Side chains at the interface of a nanobody and a Prunus LEA-2 domain protein

Our target is a late embryogenesis abundant protein of the LEA-2 subgroup from Prunus, possibly just one domain of it. The binder is a 119-residue nanobody, and both chains are numbered sequentially rather than by an antibody scheme.

Target sequence: MTHPETYKVPEFNVTNAQLNRLNYTETNHTLSYNLALNITLTNPNKKILFKLTDIQVIAYHQNKRFGLVTLMDRQTLFDQNPKSSSVFNNAVIQGWKPMMFEEPVLPNADLYNIDVVIAFREKGGGLSGQVMCNLKLPLSFNGTSWNCYKTTKCSKVFYYRGS

Starting nanobody: QVQLVESGGGLVQAGGTLKLSCAASGSIDDFLGMAWYRQAPGKQRELVASIGFFDETIYADSVKGRFTISKDNAENTLYLRMNSLKPEDTAVYYCKAASIGSGKVEDYWGQGTQVTVSS

Predicted structure:
């Protein structure tokens, strides 16, 4: 007789990240940004299937949200089979936004702290939650690619189970 | 530094209605989530209601159907509308925001507002 499987939440990893632009214009308080991510979703359960309806990726600098990209929206059902992974390549968060920062956004920093929150939801109110991935990224220049990226495992922030 | 200021508490008779407000010093779009907690004398602080990223709401069983959490992003304010109040709802009500700080999730709390429900 086998023991019941204890439910394990979705695991997210950032397997590559490239910060192509993070430029703040003091005169009009505007952040211009471009962040490209490769993200892996893993179902660590042996028998339990995830039925996901939403996955959104939100980027933060200095605790301020600057951009977002949707990997999966409410109109699509995505089954993540037990013990399997899915890859979301080239998820790009780009644009510009009026913003006010508490600290300067330095144009010449060696590394920029970028926190990424991945928010997800299961069909029918099963599980929803957020994980956070702490990134430290150099600014990439044209002709210089950052191709030595160490995979970042994202940590649990919130989970909601119920209706 | 995030500041949260609750208001709207007071004395009300059982069956009455109150609306609590929590004004944030910055944009609430920056928070990972917001919540109301309460603490009655001699008890531990307990979750009353929370609102998450997809506007999902969670309510304590004791308040379901009577309380409604909401937010106004333009006014940077979290609300709790409390209907059909009972004496057991008497407590200090606290606003909480979860934010990113120094690469970690940090909780910020308001000072609280007293709600007293008389029978």
């Amino acid at each position: 007789m086998t023991h019941p499987e204890t439910y394990k939440v979705p695991e997210f990893n950032v397997t590559n990240a490239q910060l192509n632009r993070l430029n703040y214009t003091e005169t009009n308080h505007t952040l211009s940004y471009n962040l490209a991510l490769n993200i892996t979703l893993t179902n660590p359960n042996k028998k339990i299937l995830f039925k996901l309806t939403d996955i959104q990726v939100i980027a933060y600098h200095q605790n301020k949200r600057f951009g977002l990209v949707t990997l999966m929206d409410r109109q699509t059902l995505f089954d993540q089979n037990p013990k399997s992974s899915s890859v979301f390549n080239n998820a790009v968060i780009q644009g510009w936004k009026p913003m006010m920062f508490e600290e300067p956004v330095l144009p010449n920093a060696d590394l920029y702290n970028i926190d990424v929150v991945i928010a997800f939801r299961e069909k029918g109110g099963g599980l929803s939650g957020q994980v956070m991935c702490n990134l430290k990224l150099p600014l990439s220049f044209n002709g210089t690619s950052w191709n030595c990226y160490k995979t970042t495992k994202c940590s649990k922030v919130f989970y909601y189970r119920g209706s | 530094q995030v500041q949260l200021v609750e208001s709207g508490g007071g004395l009300v008779q059982a069956g009455g209605t109150l609306k609590l407000s929590c004004a944030a010093s910055g944009s609430i779009d920056d928070f990972l989530g917001m919540a109301w907690y309460r603490q009655a004398p001699g008890k531990q602080r307990e979750l009353v209601a929370s609102i998450g990223f997809f506007d999902e709401t969670i309510y304590a069983d004791s308040v379901k159907g009577r309380f409604t959490i909401s937010k106004d992003n333009a006014e940077n304010t979290l609300y709790l509308r409390m209907n059909s109040l009972k004496p057991e709802d008497t407590a200090v009500y606290y606003c909480k925001a979860a934010s990113i700080g120094s690469g970690k999730v940090e909780d910020y709390w308001g000072q609280g507002t007293q709600v007293t429900v008389s029978s």

The nanobody sits mainly on the target's strands, using all three CDR loops. In CDR1, D30 pairs with target K64, and L32 lies against target Y60, V117 and F158. In CDR2, F53 and F54 gather around target A119, while E56 pairs with target R121. In CDR3, I100 covers target Y60, D115 and M132.

All structures and effects on binding here are computed estimates, with no experiment behind them. Each trial makes one change to the reference, the best design so far.

What does G103→S do in CDR3? Result: it ranks level with the reference. Serine keeps the backbone hydrogen bond to target N134 and adds a hydrogen bond to target D115. Elsewhere, binder L32 loses contact with target Y60 and binder V105 with target M132, which may offset the gain. Glycine stays.

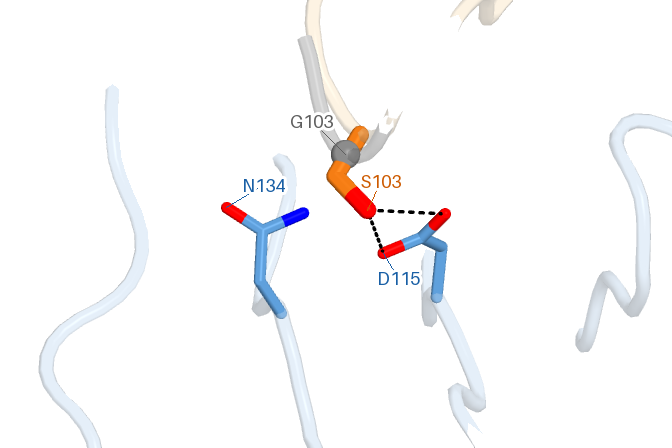
G103→S beside target D115 and N134, with the old side chain in gray, the new one in orange and target residues in blue. The close-ups each come from a single predicted structure, whose polar contacts are dashed; the discussion ignores those that don't recur across predictions.

How does L32→Q fare in CDR1? Result: it is computed to be unfavorable. Glutamine retains the backbone bond to target Q130 and the contact with target F158, but trades packing against target Y60 for a hydrogen bond and leaves target V117. Binder F53, I100 and V105 also lose contacts. A polar amide seems a poor substitute for leucine on this largely hydrophobic patch.

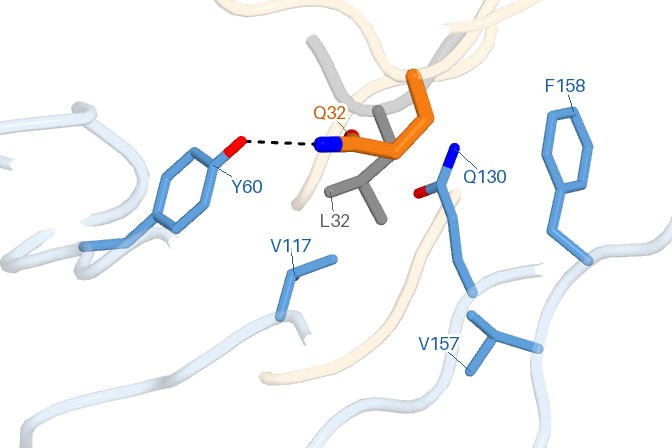
L32→Q with target Y60, V117, Q130 and F158.

And L32→H, at the same position? Result: it scores far below the reference. The model cannot place this nanobody reliably, so there are no new contacts to read. Histidine's rigid, polar ring may fit badly where leucine meets target Y60, V117 and F158.

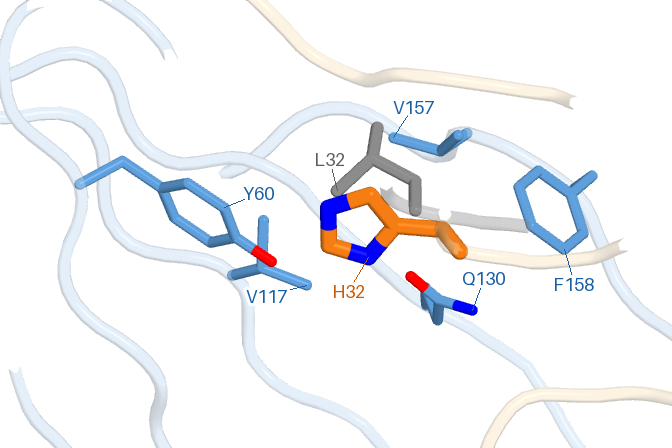
L32→H with target Y60, V117, Q130 and F158.

What follows from I100→R in CDR3? Result: it is predicted to be very harmful. No dependable binding arrangement emerges. Arginine could in principle pair with target D115, but isoleucine also rests on target Y60 and M132, a surface that probably prefers a compact hydrocarbon to a long, charged chain.

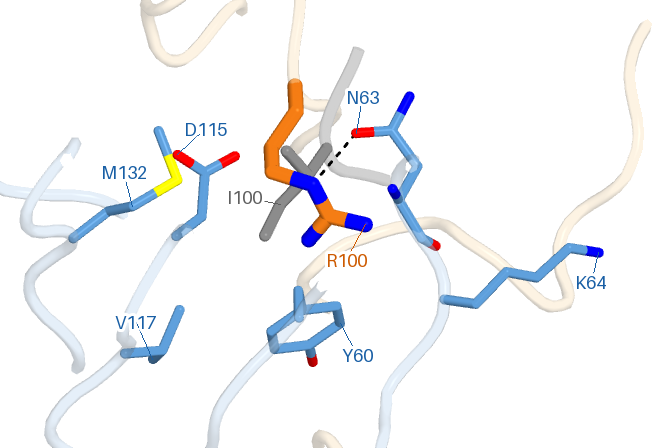
I100→R with target Y60, D115, V117 and M132.

What about D30→A in CDR1? Result: the calculation disfavors it. Aspartate lies along target K64, forms a salt bridge with it and hydrogen bonds to the backbone of target R65. Alanine gives up all of this, instead touching R65 and bonding through its own backbone to target Y60. Binder L32 and A98 lose packing too. The polar side chain appears to help seat the loop.

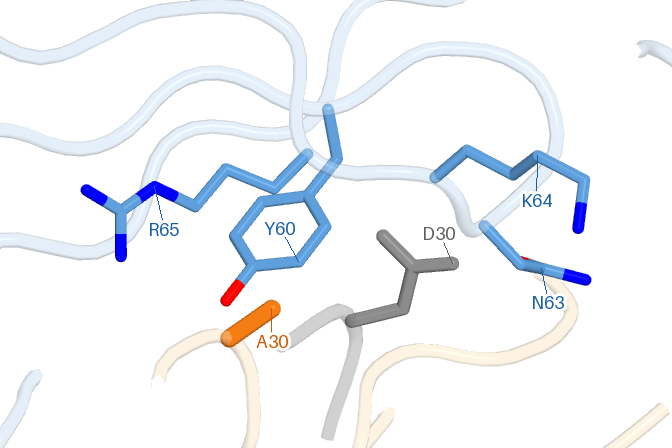
D30→A with target Y60, K64 and R65.

How does G52→A fare in CDR2? Result: it ranks far better and becomes the reference. Glycine only grazes target Y160, and alanine only grazes target Q130. Binder F53 shifts its packing from target Q56 to Q130, while binder E56 and V105 each lose an interaction. These contacts do not explain so large a gain. Alanine restricts the backbone more than glycine does, so it may steady the loop in a useful shape.

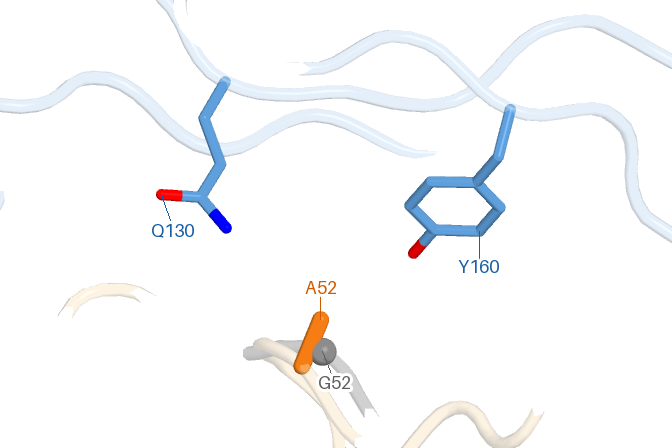
G52→A with target Q130 and Y160.

What happens with F54→W, further along CDR2? Result: it is computed to be strongly unfavorable. Phenylalanine nestles among target D54, Q56, A119, F120 and R121. Tryptophan keeps only A119 of these and picks up target Q130. Its binder neighbor F53 loses A119 and Q130 as it moves toward target R65, and binder L32 loses its backbone bond. The double ring is probably too large for the site.

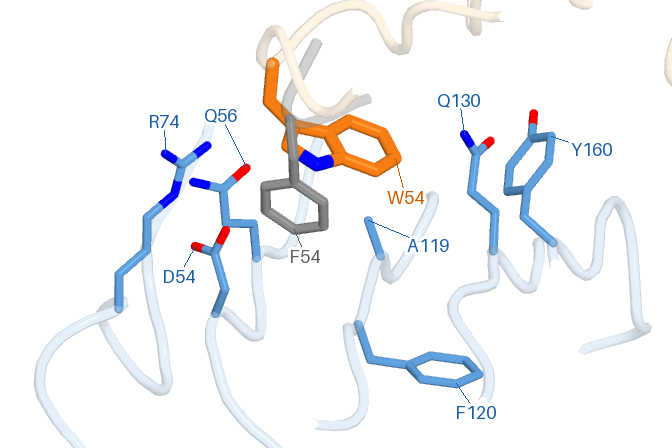
F54→W with target D54, Q56, A119, F120 and Q130.

And what of F54→Y? Result: this also scores far below the reference. Tyrosine adds just a hydroxyl, yet retains only target A119. Binder F53 comes off A119 and binder E56 off target Y160, and gains at binder D61 and V105 do not compensate. Both substitutions suggest a close fit around phenylalanine, with little tolerance for added size or polarity.

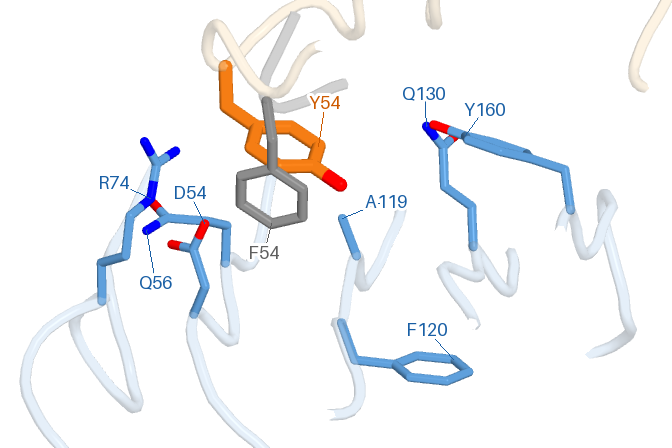
F54→Y with target D54, Q56, A119 and F120.

What does S102→D do in CDR3? Result: the calculation finds little difference, and serine stays. Either residue merely brushes target N63. With so little contact, the new negative charge apparently has nothing to pair with or disturb.

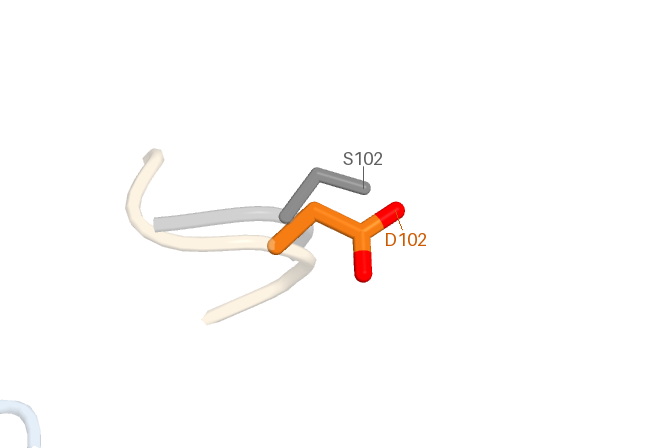
S102→D, with no target residue near enough to be drawn.

Back in CDR1, how does D30→N fare? Result: it is predicted to be harmless, though no improvement, so aspartate remains. Asparagine loses the salt bridge but still lies against target K64 and bonds to the backbone of target R65. Set beside alanine, this suggests that shape and hydrogen bonding matter more here than charge.

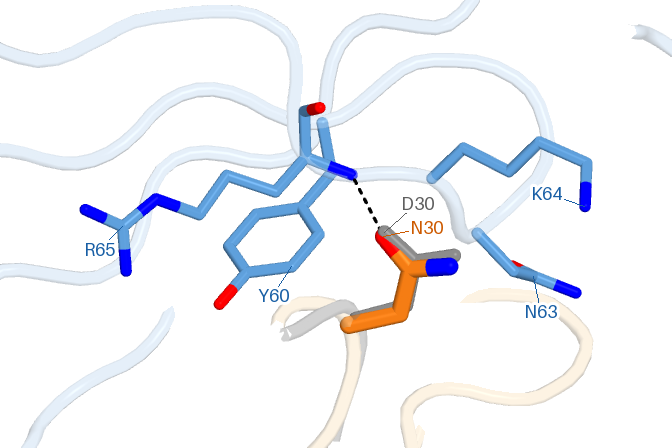
D30→N with target K64 and R65.

What comes of I100→L in CDR3? Result: it ranks worse than the reference. Leucine keeps target Y60 and M132 and the backbone bond to target N63, but its packing moves from target D115 to N63. The two residues are isomers, so hydrophobicity alone seems insufficient. Isoleucine's branch close to the backbone may fit the surface or shape the loop better.

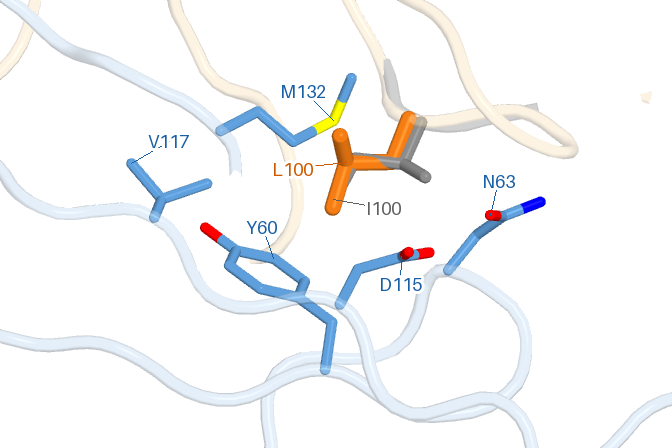
I100→L with target Y60, N63, D115 and M132.

How about E56→D in CDR2? Result: it is computed to be favorable and joins A52 in the reference. Glutamate packs against target R121 and Y160 and forms a salt bridge with R121. Aspartate gives up the packing on R121, but keeps the bridge and the Y160 contact and adds a hydrogen bond to Y160. The shorter chain seems to place its carboxylate where it can serve both partners.

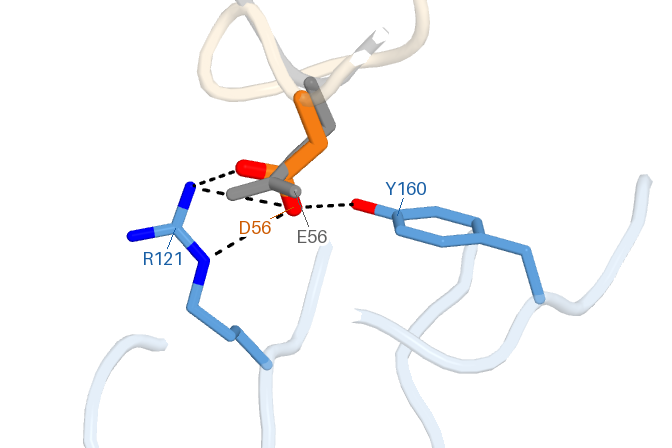
E56→D with target R121 and Y160.

What does G101→R do in CDR3? Result: it scores above the reference and is carried forward. Glycine hardly reaches target N63, whereas arginine lies against the target loop at Q62 and N63. The backbone bonds also rearrange: those from binder I100 to target N63 and binder G103 to target N134 give way to bonds from binder S102 and G103 to target D115. The added packing, the new bonds or both could explain the gain.

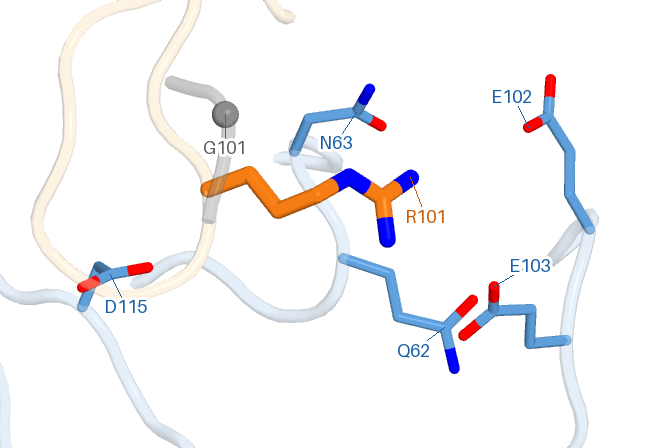
G101→R with target Q62, N63, E102, E103 and D115.

Returning to CDR1, what of L32→V? Result: it scores about even with the reference, and leucine stays. By now leucine packs only against target Y60 and bonds through its backbone to target Q130. Valine does both, although binder I100 loses its own Y60 contact. Unlike glutamine and histidine, valine is aliphatic, which seems to be what this position needs.

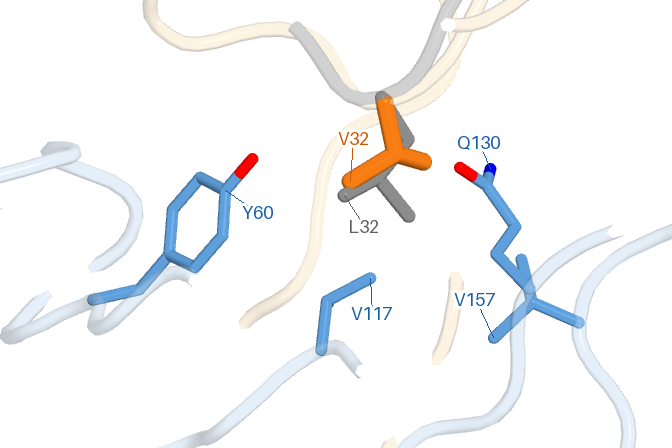
L32→V with target Y60, V117 and Q130.

How does S99→A fare in CDR3? Result: it is predicted to be neutral and is not adopted. Serine scarcely meets target N63, and alanine has no consistent partner. The loop's two backbone bonds to target D115 disappear, while binder G103 regains target N134 and binder L32 reaches target V157. These exchanges appear to balance.

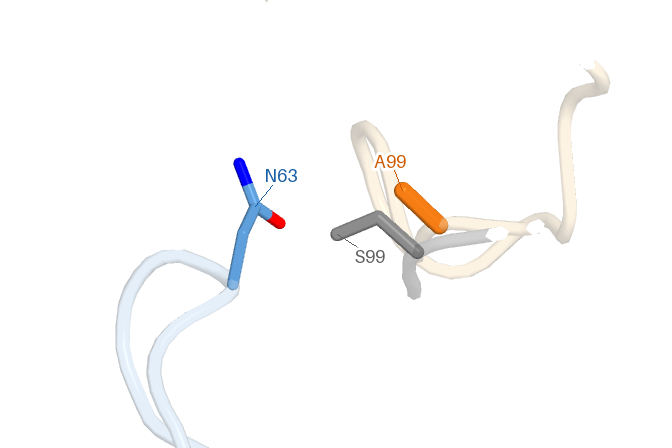
S99→A with target N63.

And S102→A in the same loop? Result: the ranking is essentially unchanged, so serine is retained. Both residues bond to target D115 through the backbone, which needs no side-chain hydroxyl. As with the earlier aspartate, the side chain here seems to matter little.

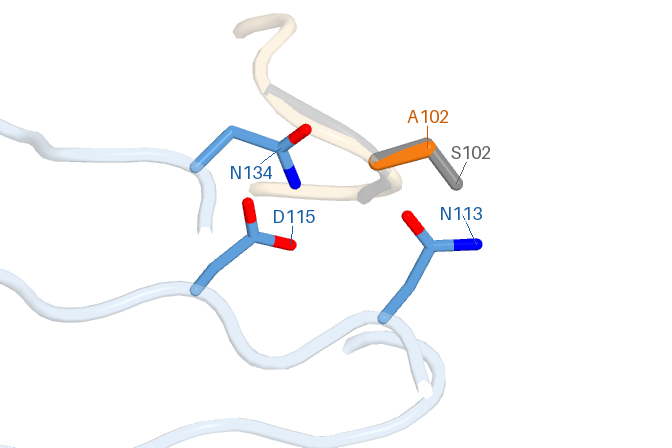
S102→A with target N113, D115 and N134.

What happens with R101→N? Result: the calculation has no clear preference, and arginine stays. Asparagine packs against the same target Q62 and N63, and binder S102 gains a contact with target N113. Arginine's advantage over glycine therefore probably comes from having a side chain against this loop rather than from its positive charge.

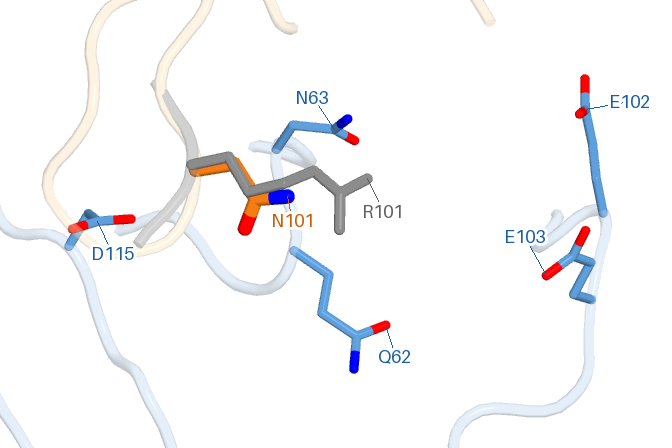
R101→N with target Q62, N63, E102 and E103.

What does G103→Y do in CDR3? Result: it is disfavored by the calculation. Tyrosine packs against target N113, N134 and K136, hydrogen bonds to N113 and makes a backbone bond to N134. Binder I100 regains its bond to target N63, but both backbone bonds to target D115 go. Serine here and alanine at 99 were tolerated without those bonds, so the likelier cost is fitting a bulky ring into the loop. More contacts need not make a better design.

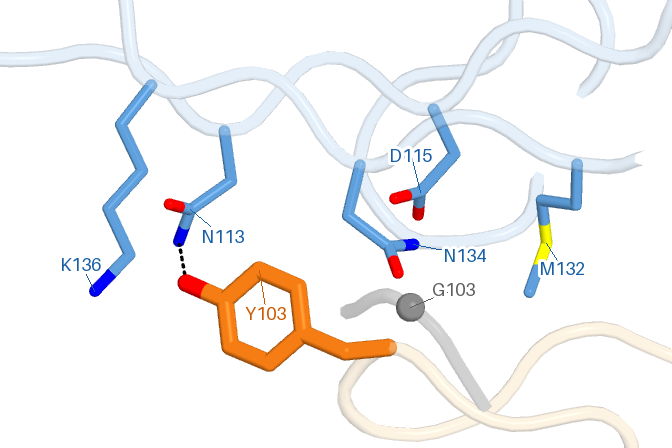
G103→Y with target N113, D115, N134 and K136.

The best design overall carries G52→A/E56→D/G101→R. It ranks far better than the start, and its interface is predicted with confidence.

Final nanobody: QVQLVESGGGLVQAGGTLKLSCAASGSIDDFLGMAWYRQAPGKQRELVASIAFFDDTIYADSVKGRFTISKDNAENTLYLRMNSLKPEDTAVYYCKAASIRSGKVEDYWGQGTQVTVSS

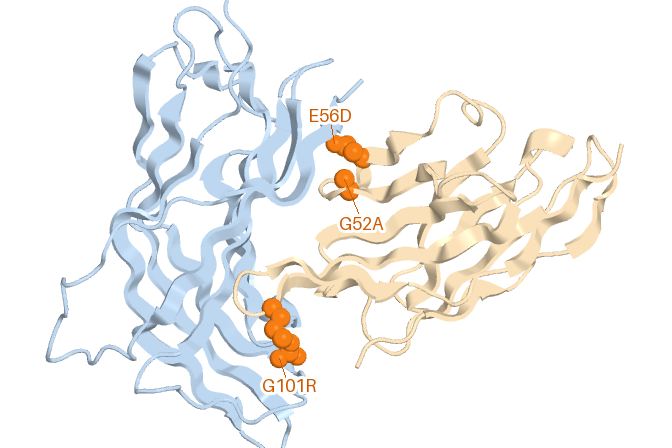
The whole final complex, with the target in pale blue, the binder in pale orange and the side chains changed from the start as orange spheres.

So what does this target want from a binder? The predictions favor closely fitted hydrophobic side chains on its strands: phenylalanine at binder 54 in the site around target A119 and R121, isoleucine at 100 over target Y60, D115 and M132, and leucine or valine at 32 against target Y60. Binder F53 and I58 add packing, though neither is varied here. Alanine at 52 is strongly preferred to glycine, and in the final model it rests against target F158 and Y160.

Around this core, the predictions favor aspartate at binder 56 to engage target R121 and Y160, aspartate or asparagine at 30 to meet target K64 and the R65 backbone, and arginine or asparagine at 101 against target Q62 and N63. Binder 99 and 102 tolerate the small substitutions tried, and 103 is best kept small. The calculations argue against polar residues at 32, tyrosine or tryptophan at 54, arginine or even leucine at 100, alanine at 30 and a bulky ring at 103.